Q: What surface does this nanobody cover on its target, the Holliday junction resolvase RusA?

The target sequence is: MRRYHITLPFPPSVNHYWYHAKGRHFIKEKGIQYRRSVMVEIVRLRLAVRFSGQIAVRVVANPPDRRKRDLDNLLKAPLDALQHAGVYEDDNQIIDLHIIRGEKVQGGKLDITLTLLEA

The starting nanobody is: EVQLVESGGGLVQPGGSLTLSCAASGFSRSINIVAWYRQAPGKKRELVAGILSNGGEFYMDSVKGRFTISRDNAKNSVYLQMNSLRAEDTAVYYCATDGLGDSDFKDVWGQGTLVTVSS

Co-folded model of the target and the binder:
Amino acid sequence: MRRYHITLPFPPSVNHYWYHAKGRHFIKEKGIQYRRSVMVEIVRLRLAVRFSGQIAVRVVANPPDRRKRDLDNLLKAPLDALQHAGVYEDDNQIIDLHIIRGEKVQGGKLDITLTLLEA
Amino acid sequence: EVQLVESGGGLVQPGGSLTLSCAASGFSRSINIVAWYRQAPGKKRELVAGILSNGGEFYMDSVKGRFTISRDNAKNSVYLQMNSLRAEDTAVYYCATDGLGDSDFKDVWGQGTLVTVSS
Repeated sequence: MRRYHITLPFPPSVNHYWYHAKGRHFIKEKGIQYRRSVMVEIVRLRLAVRFSGQIAVRVVANPPDRRKRDLDNLLKAPLDALQHAGVYEDDNQIIDLHIIRGEKVQGGKLDITLTLLEA
Repeated sequence: EVQLVESGGGLVQPGGSLTLSCAASGFSRSINIVAWYRQAPGKKRELVAGILSNGGEFYMDSVKGRFTISRDNAKNSVYLQMNSLRAEDTAVYYCATDGLGDSDFKDVWGQGTLVTVSS
């Protein structure tokens, strides 16, 4: 079992990440930028390995302000970006998913513990 | 046995262009990430650019707008087009893929190709 600690930028809001048209979701420019930011971090950590086994994901979300946010909405962009970067191949590999709200932090951040469970 | 082989380095004048190639062989599964790094004399190796199997690409700020990365999955090859070269781009350039501690890969680096930008 291997654990990795990843700090990601605080995600843009769901409304700024995707838009909906003709029954489909399309990624906006801020979402593309977020994916790139995550990709750089994943490459620096040497984690773009398309891990095929089961994984556990633990997230501490440190918001940039005190606006109310649904915790499950905060997961959407980082999980999309981690999959897009190729940390894992399919969301069904996540067997343990946990998020909590942390302290307010200038600019916001996500502190992620990624655990690669043995296949 | 797994290999990455860089080619295309050489001597070029400031403002000139070069294309580097990274050819991969011997891998038992397709490679997700190929990243270019460089190491100037007396400096630490630094990340330059990377490209994923899905076509996602990123560039570090020092090269953005001047370098273009591309990929041919059928040939297991990645290319770095370097334009508007400057003296500070002088370095040995390496390609690398992710594989730290994974049972499928070892940490795999090429041997390097020298780029010299000089009048």

A: It covers a helical patch containing the target's Met39, Val40, Val43, His84 and Ala85, and the neighbouring loop from Arg46 to Arg50. Every structure here, like every gain, loss or neutral effect, is a computational estimate rather than a measurement. Numbering is sequential along each chain, and residues belong to the binder unless assigned to the target.

Q: With the starting design as the reference, does Ala35Phe plus Gly101Gln improve affinity?

A: No, predicted affinity drops sharply. Ala35 in CDR1 only grazes the target's Val43, as Gly101 in CDR3 does the target's Arg2. The mutant cannot be placed reliably. Added bulk may be the trouble, but neither change can be singled out.

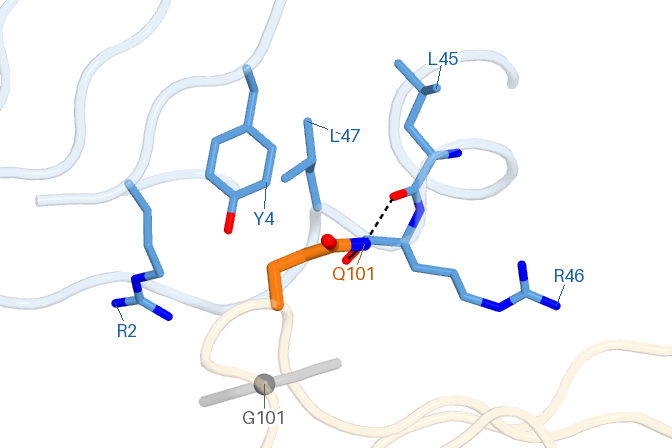
Gly101Gln near target Arg2, Tyr4 and Arg46, with the old side chain gray, the new one orange and target residues blue. Here and below, any dashes link polar atoms that lie close in one sampled model; only those that persist from model to model count as bonds in the text.

Q: With Ile31Gln and Asp98Tyr, does the binder become less sticky?

A: No, it is predicted to be about equally sticky. Position 31 loses a faint contact with target Arg50. Tyr98 still rests against target Arg46 but gives up aspartate's salt bridge and its hydrogen bonds to the target backbone. Phe105 newly meets the target's Tyr4, Leu47 and Val49, which may compensate. Neither change is kept.

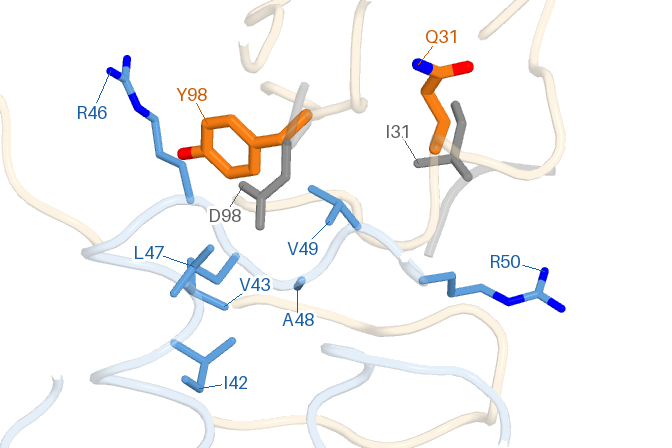
Asp98Tyr and Ile31Gln with target Arg46, Leu47, Ala48 and Arg50.

Q: Does Ile31Pro raise, lower or preserve binding?

A: It lowers predicted binding. Both isoleucine and proline merely brush target Arg50 from CDR1, so the contacts do not explain the loss.

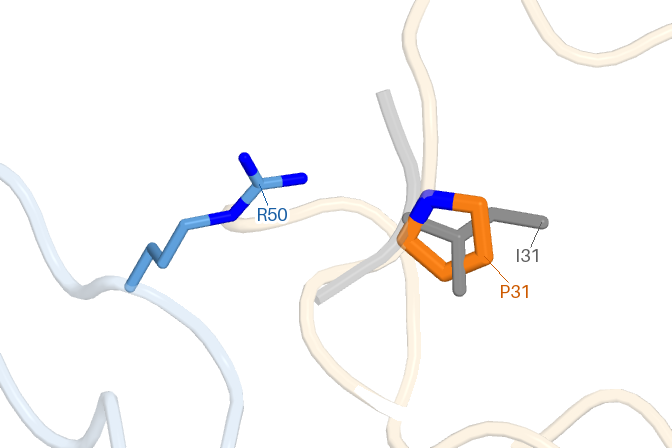
Ile31Pro beside target Arg50.

Q: Does Leu100Asn improve or worsen binding?

A: It greatly improves modelled binding, and this mutant becomes the reference. Leu100 in CDR3 has no stable target contact, and Asn100 only skims target Val49, too little to explain the gain. Perhaps a small polar residue suits the loop's shape or exposure better than a greasy one.

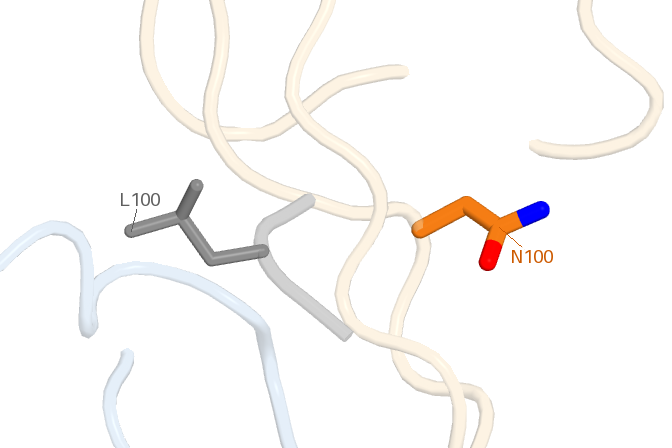
Leu100Asn, with the old binder overlaid on the new pose and no target residue near enough to draw.

Q: What do Ile31Pro and Leu52Asn together do to affinity?

A: They raise computed affinity, and both join the reference. In CDR2, Leu52 lies against the target's Met39 and Ala85. Asn52 keeps the methionine contact, and its amide hydrogen-bonds to the backbone of target His84, replacing a bond from Asn54. Pro31's backbone now bonds to target Arg50, and Ile33 gains target Met39 and Ala85, though Asp98 loses its salt bridge. Since proline alone hurts in the starting design, its effect may depend on its surroundings, or Asn52 may outweigh it.

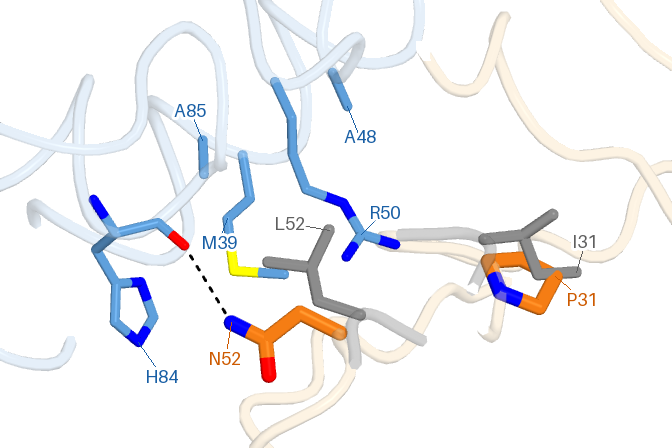
Leu52Asn and Ile31Pro with target Met39, Arg50, His84 and Ala85.

Q: Give a verdict on Pro31Gly with Asn52Ile: tighter, looser or the same?

A: Much looser, by prediction, with no dependable bound arrangement. Isoleucine cannot make Asn52's side-chain hydrogen bond to target His84, and glycine may slacken the backbone that meets target Arg50. Either could contribute.

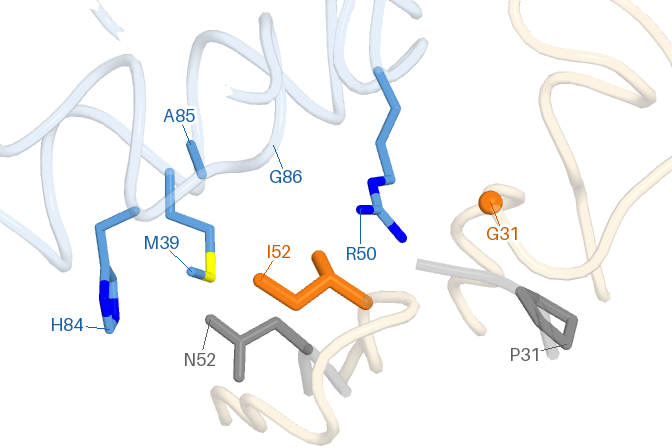
Asn52Ile and Pro31Gly with target Met39, Arg50 and His84.

Q: Does Asp107Trp improve affinity?

A: No, expected affinity falls steeply. Tryptophan still touches target Arg46 from CDR3 but cannot form aspartate's salt bridge. Asp98 also leaves the target's Arg46, Leu47 and Ala48 to pair with its Arg50. A small acid at 107 seems to suit this arginine better than a large neutral ring.

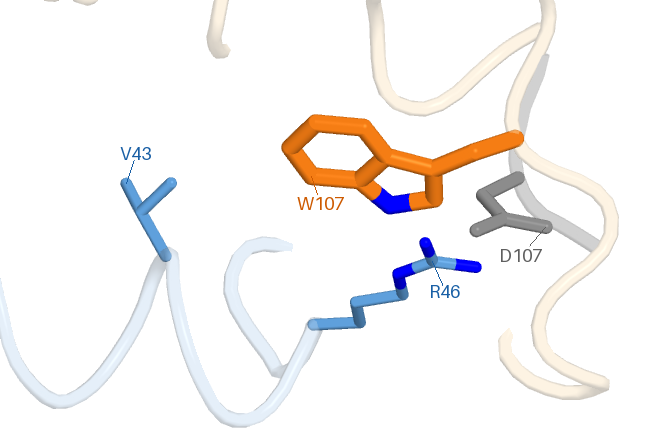
Asp107Trp beside target Val43 and Arg46.

Q: Do Gly56Ser and Gly101Lys make the binder less sticky?

A: No, modelled stickiness is about equal, and the reference stands. Gly56 in CDR2 hardly reaches target Met39, whereas Ser56 hydrogen-bonds to target His84. Lys101 loses glycine's backbone bond to target Val49, and Phe105 loses hydrophobic contacts. Gain and loss may cancel.

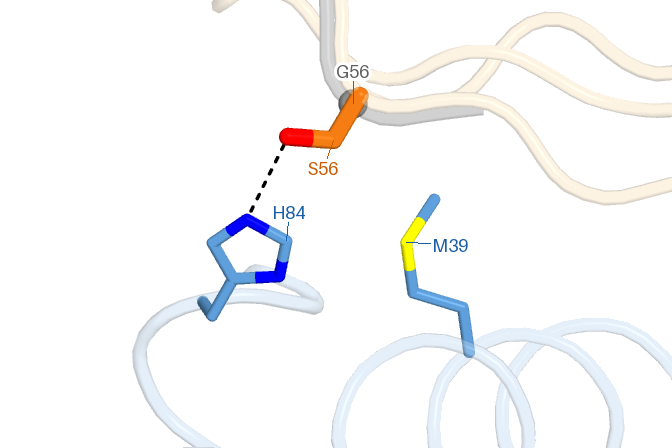
Gly56Ser beside target Met39 and His84.

Q: Indicate whether Asn32Asp with Phe105Gly raises, lowers or preserves binding.

A: It lowers predicted binding greatly. Asn32 in CDR1 hydrogen-bonds to the backbone of target Ala48 and Ala85. Aspartate, lacking the amide donor, instead forms a salt bridge with target Arg50. Gly105 abandons the ring's contacts with the target's Arg2, Val49, Phe51 and Leu116. The new charge pair apparently cannot cover the combined losses.

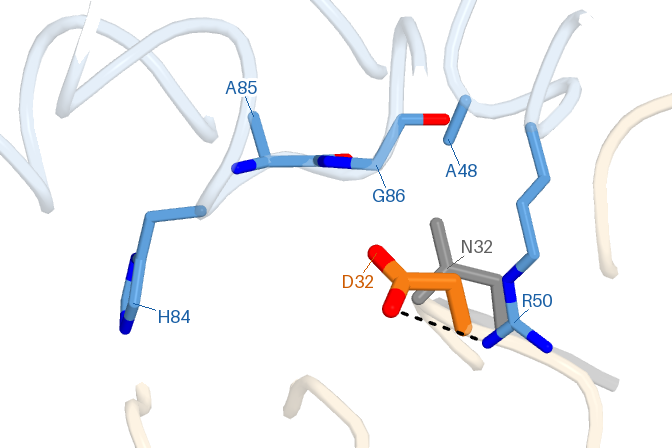
Asn32Asp with target Ala48, Arg50 and Ala85.

Q: Does Gly101Val improve or worsen binding?

A: It worsens computed binding. The backbone bond to target Val49 disappears, as does Asn32's bond to target Ala48. Branched valine may distort a turn that glycine makes easily. The Lys101 mutant also loses the first bond without a net penalty, though Ser56 may mask a cost there.

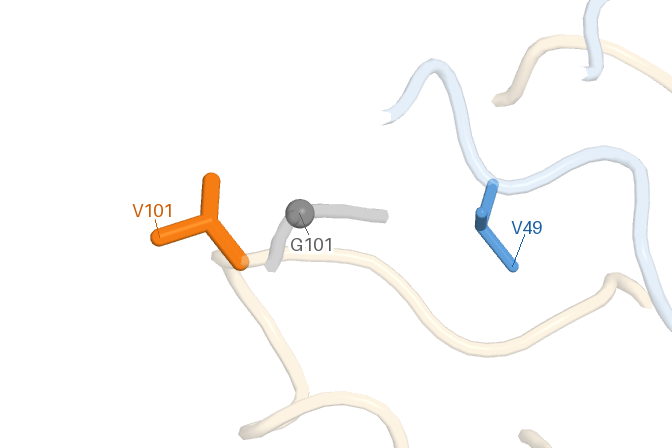
Gly101Val beside target Val49.

Q: What does Phe58Trp do to affinity?

A: It lowers predicted affinity sharply. Phe58 in CDR2 lies across the target's Arg36, Met39, Val40 and Val43. With tryptophan, no convincing complex emerges, suggesting that the larger ring does not fit against this helix.

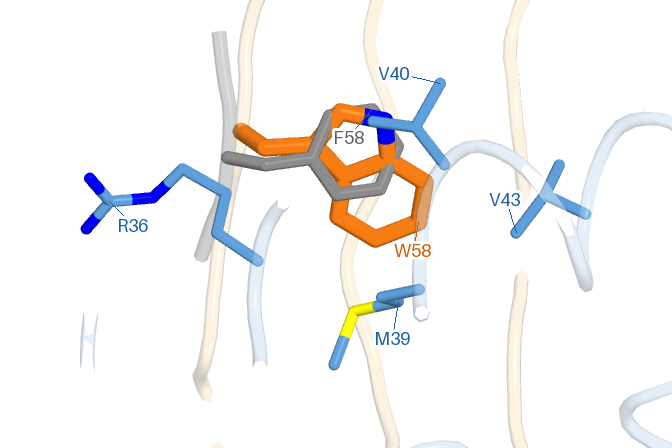
Phe58Trp with target Arg36, Met39, Val40 and Val43.

Q: Is binding tighter, looser or the same with Asn32Ile and Asp102Met?

A: Looser, in the prediction. Ile32 still touches target Arg50 but cannot make asparagine's bonds to the target backbone. Met102 in CDR3 loses aspartate's contact with target Phe51 and hydrogen bond to target Ser52. Both changes remove polar groups, so either may be responsible.

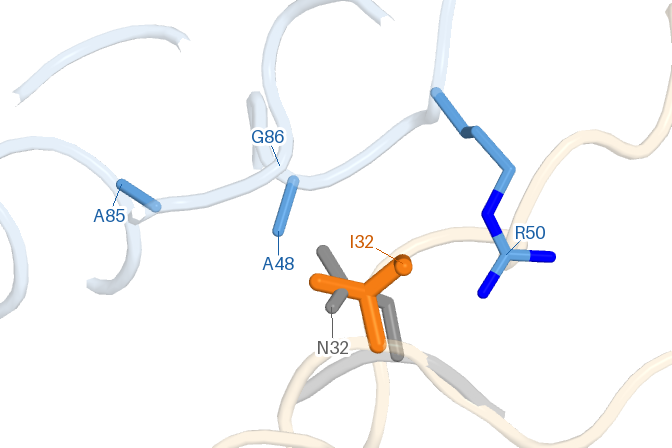
Asn32Ile with target Ala48, Arg50 and Ala85.

Q: Does Asn52Leu plus Phe105Ile improve affinity?

A: No, modelled affinity drops a long way. Leu52 trades the hydrogen bond to target His84 for contact with target Ala85, while Ile33 loses target Met39 and Ala85. Ile105 finds no lasting partner to replace the ring's contacts. Asn54's hydrogen bond and Asp98's salt bridge return, but apparently do not make up the difference.

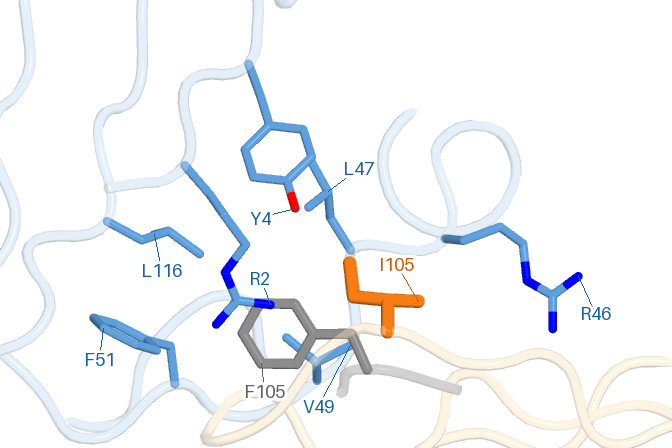
Phe105Ile with target Arg2, Val49, Phe51 and Leu116.

Q: With Phe58Val and Asp102Ser, is the binder less sticky?

A: Yes, it is expected to be far less sticky. Val58 keeps the target's Met39 and Val40 but no longer reaches its Arg36 or Val43, and Ser102 loses hold of target Phe51 and Ser52. Both side chains may be too short, though their effects cannot be separated.

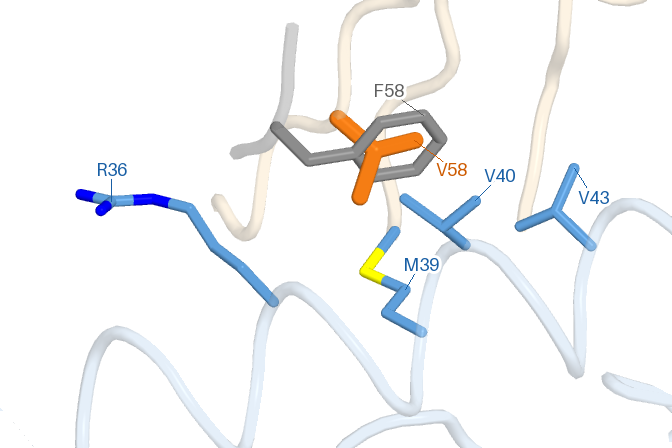
Phe58Val with target Arg36, Met39, Val40 and Val43.

Q: Do Asn52Glu and Asp104Leu raise, lower or preserve binding?

A: They lower computed binding greatly. Glu52 stays against target Met39 but loses the bond to target His84, plausibly because a carboxylate cannot donate to a backbone carbonyl. In CDR3, Leu104 turns a glancing touch on target Arg2 into packing against the target's Arg2, Phe51 and Leu116. However, Asn32 loses its bonds to the target backbone, which may cost more than that packing gains.

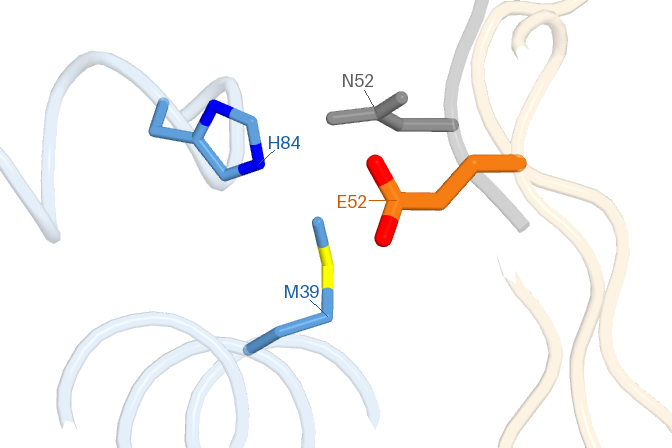
Asn52Glu beside target Met39 and His84.

Q: Does Gly99Glu with Phe105Ile improve or worsen binding?

A: It improves predicted binding, and both changes enter the reference. Glu99, like glycine, only brushes target Val49, but CDR3's other contacts shift. Ile105 leaves the ring's former site for the target's Tyr4 and Arg46, and its backbone bonds to that arginine. Asn100 gains a hydrogen bond to target Arg2 and packing against target Val49. Asp98 exchanges its bonds to the target backbone for a salt bridge with target Arg46. Because Ile105 makes no stable contact in the Asn52Leu mutant, its role probably depends on the accompanying residues.

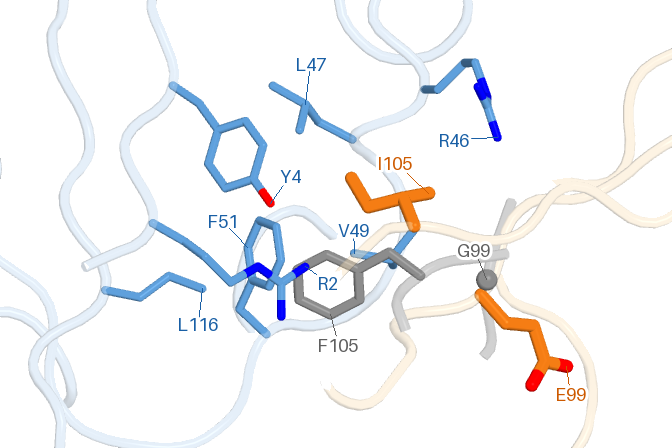
Phe105Ile and Gly99Glu with target Arg2, Tyr4, Arg46 and Val49.

Q: What does Ser103Asp do to affinity?

A: Nothing meaningful; predicted affinity holds steady, and the change is not kept. Either residue at this CDR3 position scarcely meets target Arg2, so the added charge makes no salt bridge. Asn32 loses its bond to target Ala48 without evident cost.

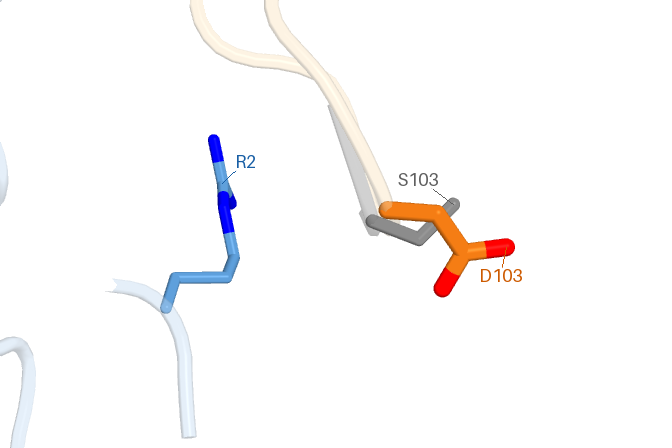
Ser103Asp beside target Arg2.

Q: Give a verdict on Ile33Leu with Phe58Tyr: tighter, looser or the same?

A: Far looser, as modelled, and the binder's placement is uncertain. In the reference, Ile33 in CDR1 and Phe58 both press against the target's Met39 and Val43. Altered branching or an added hydroxyl could upset this shared packing.

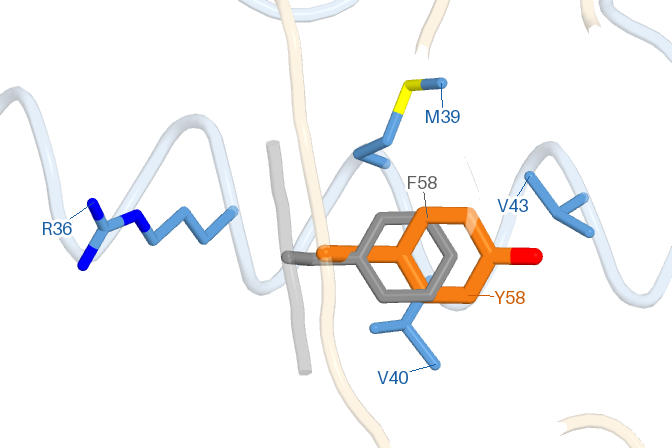
Phe58Tyr with target Arg36, Met39, Val40 and Val43.

Q: Does Phe58Met improve affinity?

A: No, computed affinity drops heavily. Methionine retains the target's Met39 and Val40 but loses its Arg36 and Val43, while Asn32 and Ile33 lose their hold on target Ala85. Hydrophobicity alone seems insufficient, and the flat phenyl ring probably supplies the shape this helix needs.

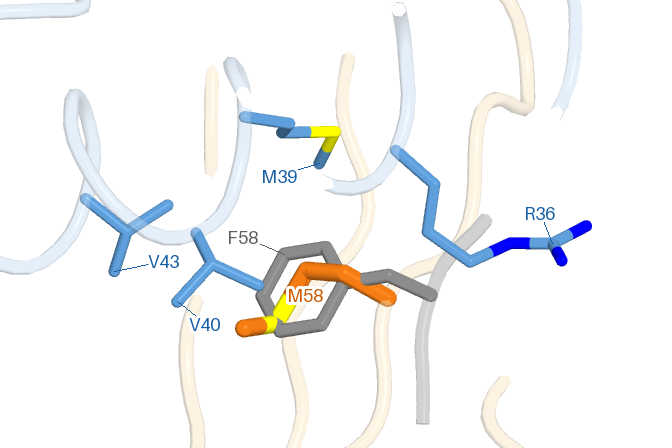
Phe58Met with target Arg36, Met39, Val40 and Val43.

Q: Which design ranks best overall?

A: The one carrying Ile31Pro, Leu52Asn, Gly99Glu, Leu100Asn and Phe105Ile, which is predicted to bind far better than the start.

Its sequence is: EVQLVESGGGLVQPGGSLTLSCAASGFSRSPNIVAWYRQAPGKKRELVAGINSNGGEFYMDSVKGRFTISRDNAKNSVYLQMNSLRAEDTAVYYCATDENGDSDIKDVWGQGTLVTVSS

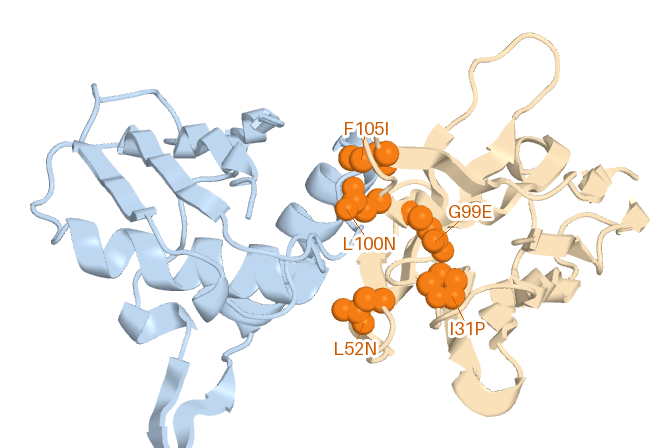
The whole final complex, with the target pale blue, the binder pale orange and side chains that differ from the start as orange spheres.

Q: What does this target want from a binder?

A: The predictions favor a closely fitted hydrophobic centre, with Phe58 and Ile33 over the target's Met39 and Val43, supported by framework Leu47 and Met60. Around it, they favor neutral amides that bond to the target backbone: Asn32 to target Ala48 and Ala85, and Asn52 to target His84. The evidence for positions 32, 33 and 52 comes only from paired changes.

In CDR3, they favor asparagine over leucine at 100, and Asp107 beside target Arg46. Asp98 also pairs with that arginine but looks more replaceable. Glu99 with Ile105, like Pro31 with Asn52, is supported as a combination, while position 103 accepts serine or aspartate.

They disfavor larger, smaller or more flexible replacements for Phe58, tryptophan at 107 and valine at 101. They also weigh against giving up the amides at 32 and 52, even when a mutant gains a salt bridge or extra packing in return.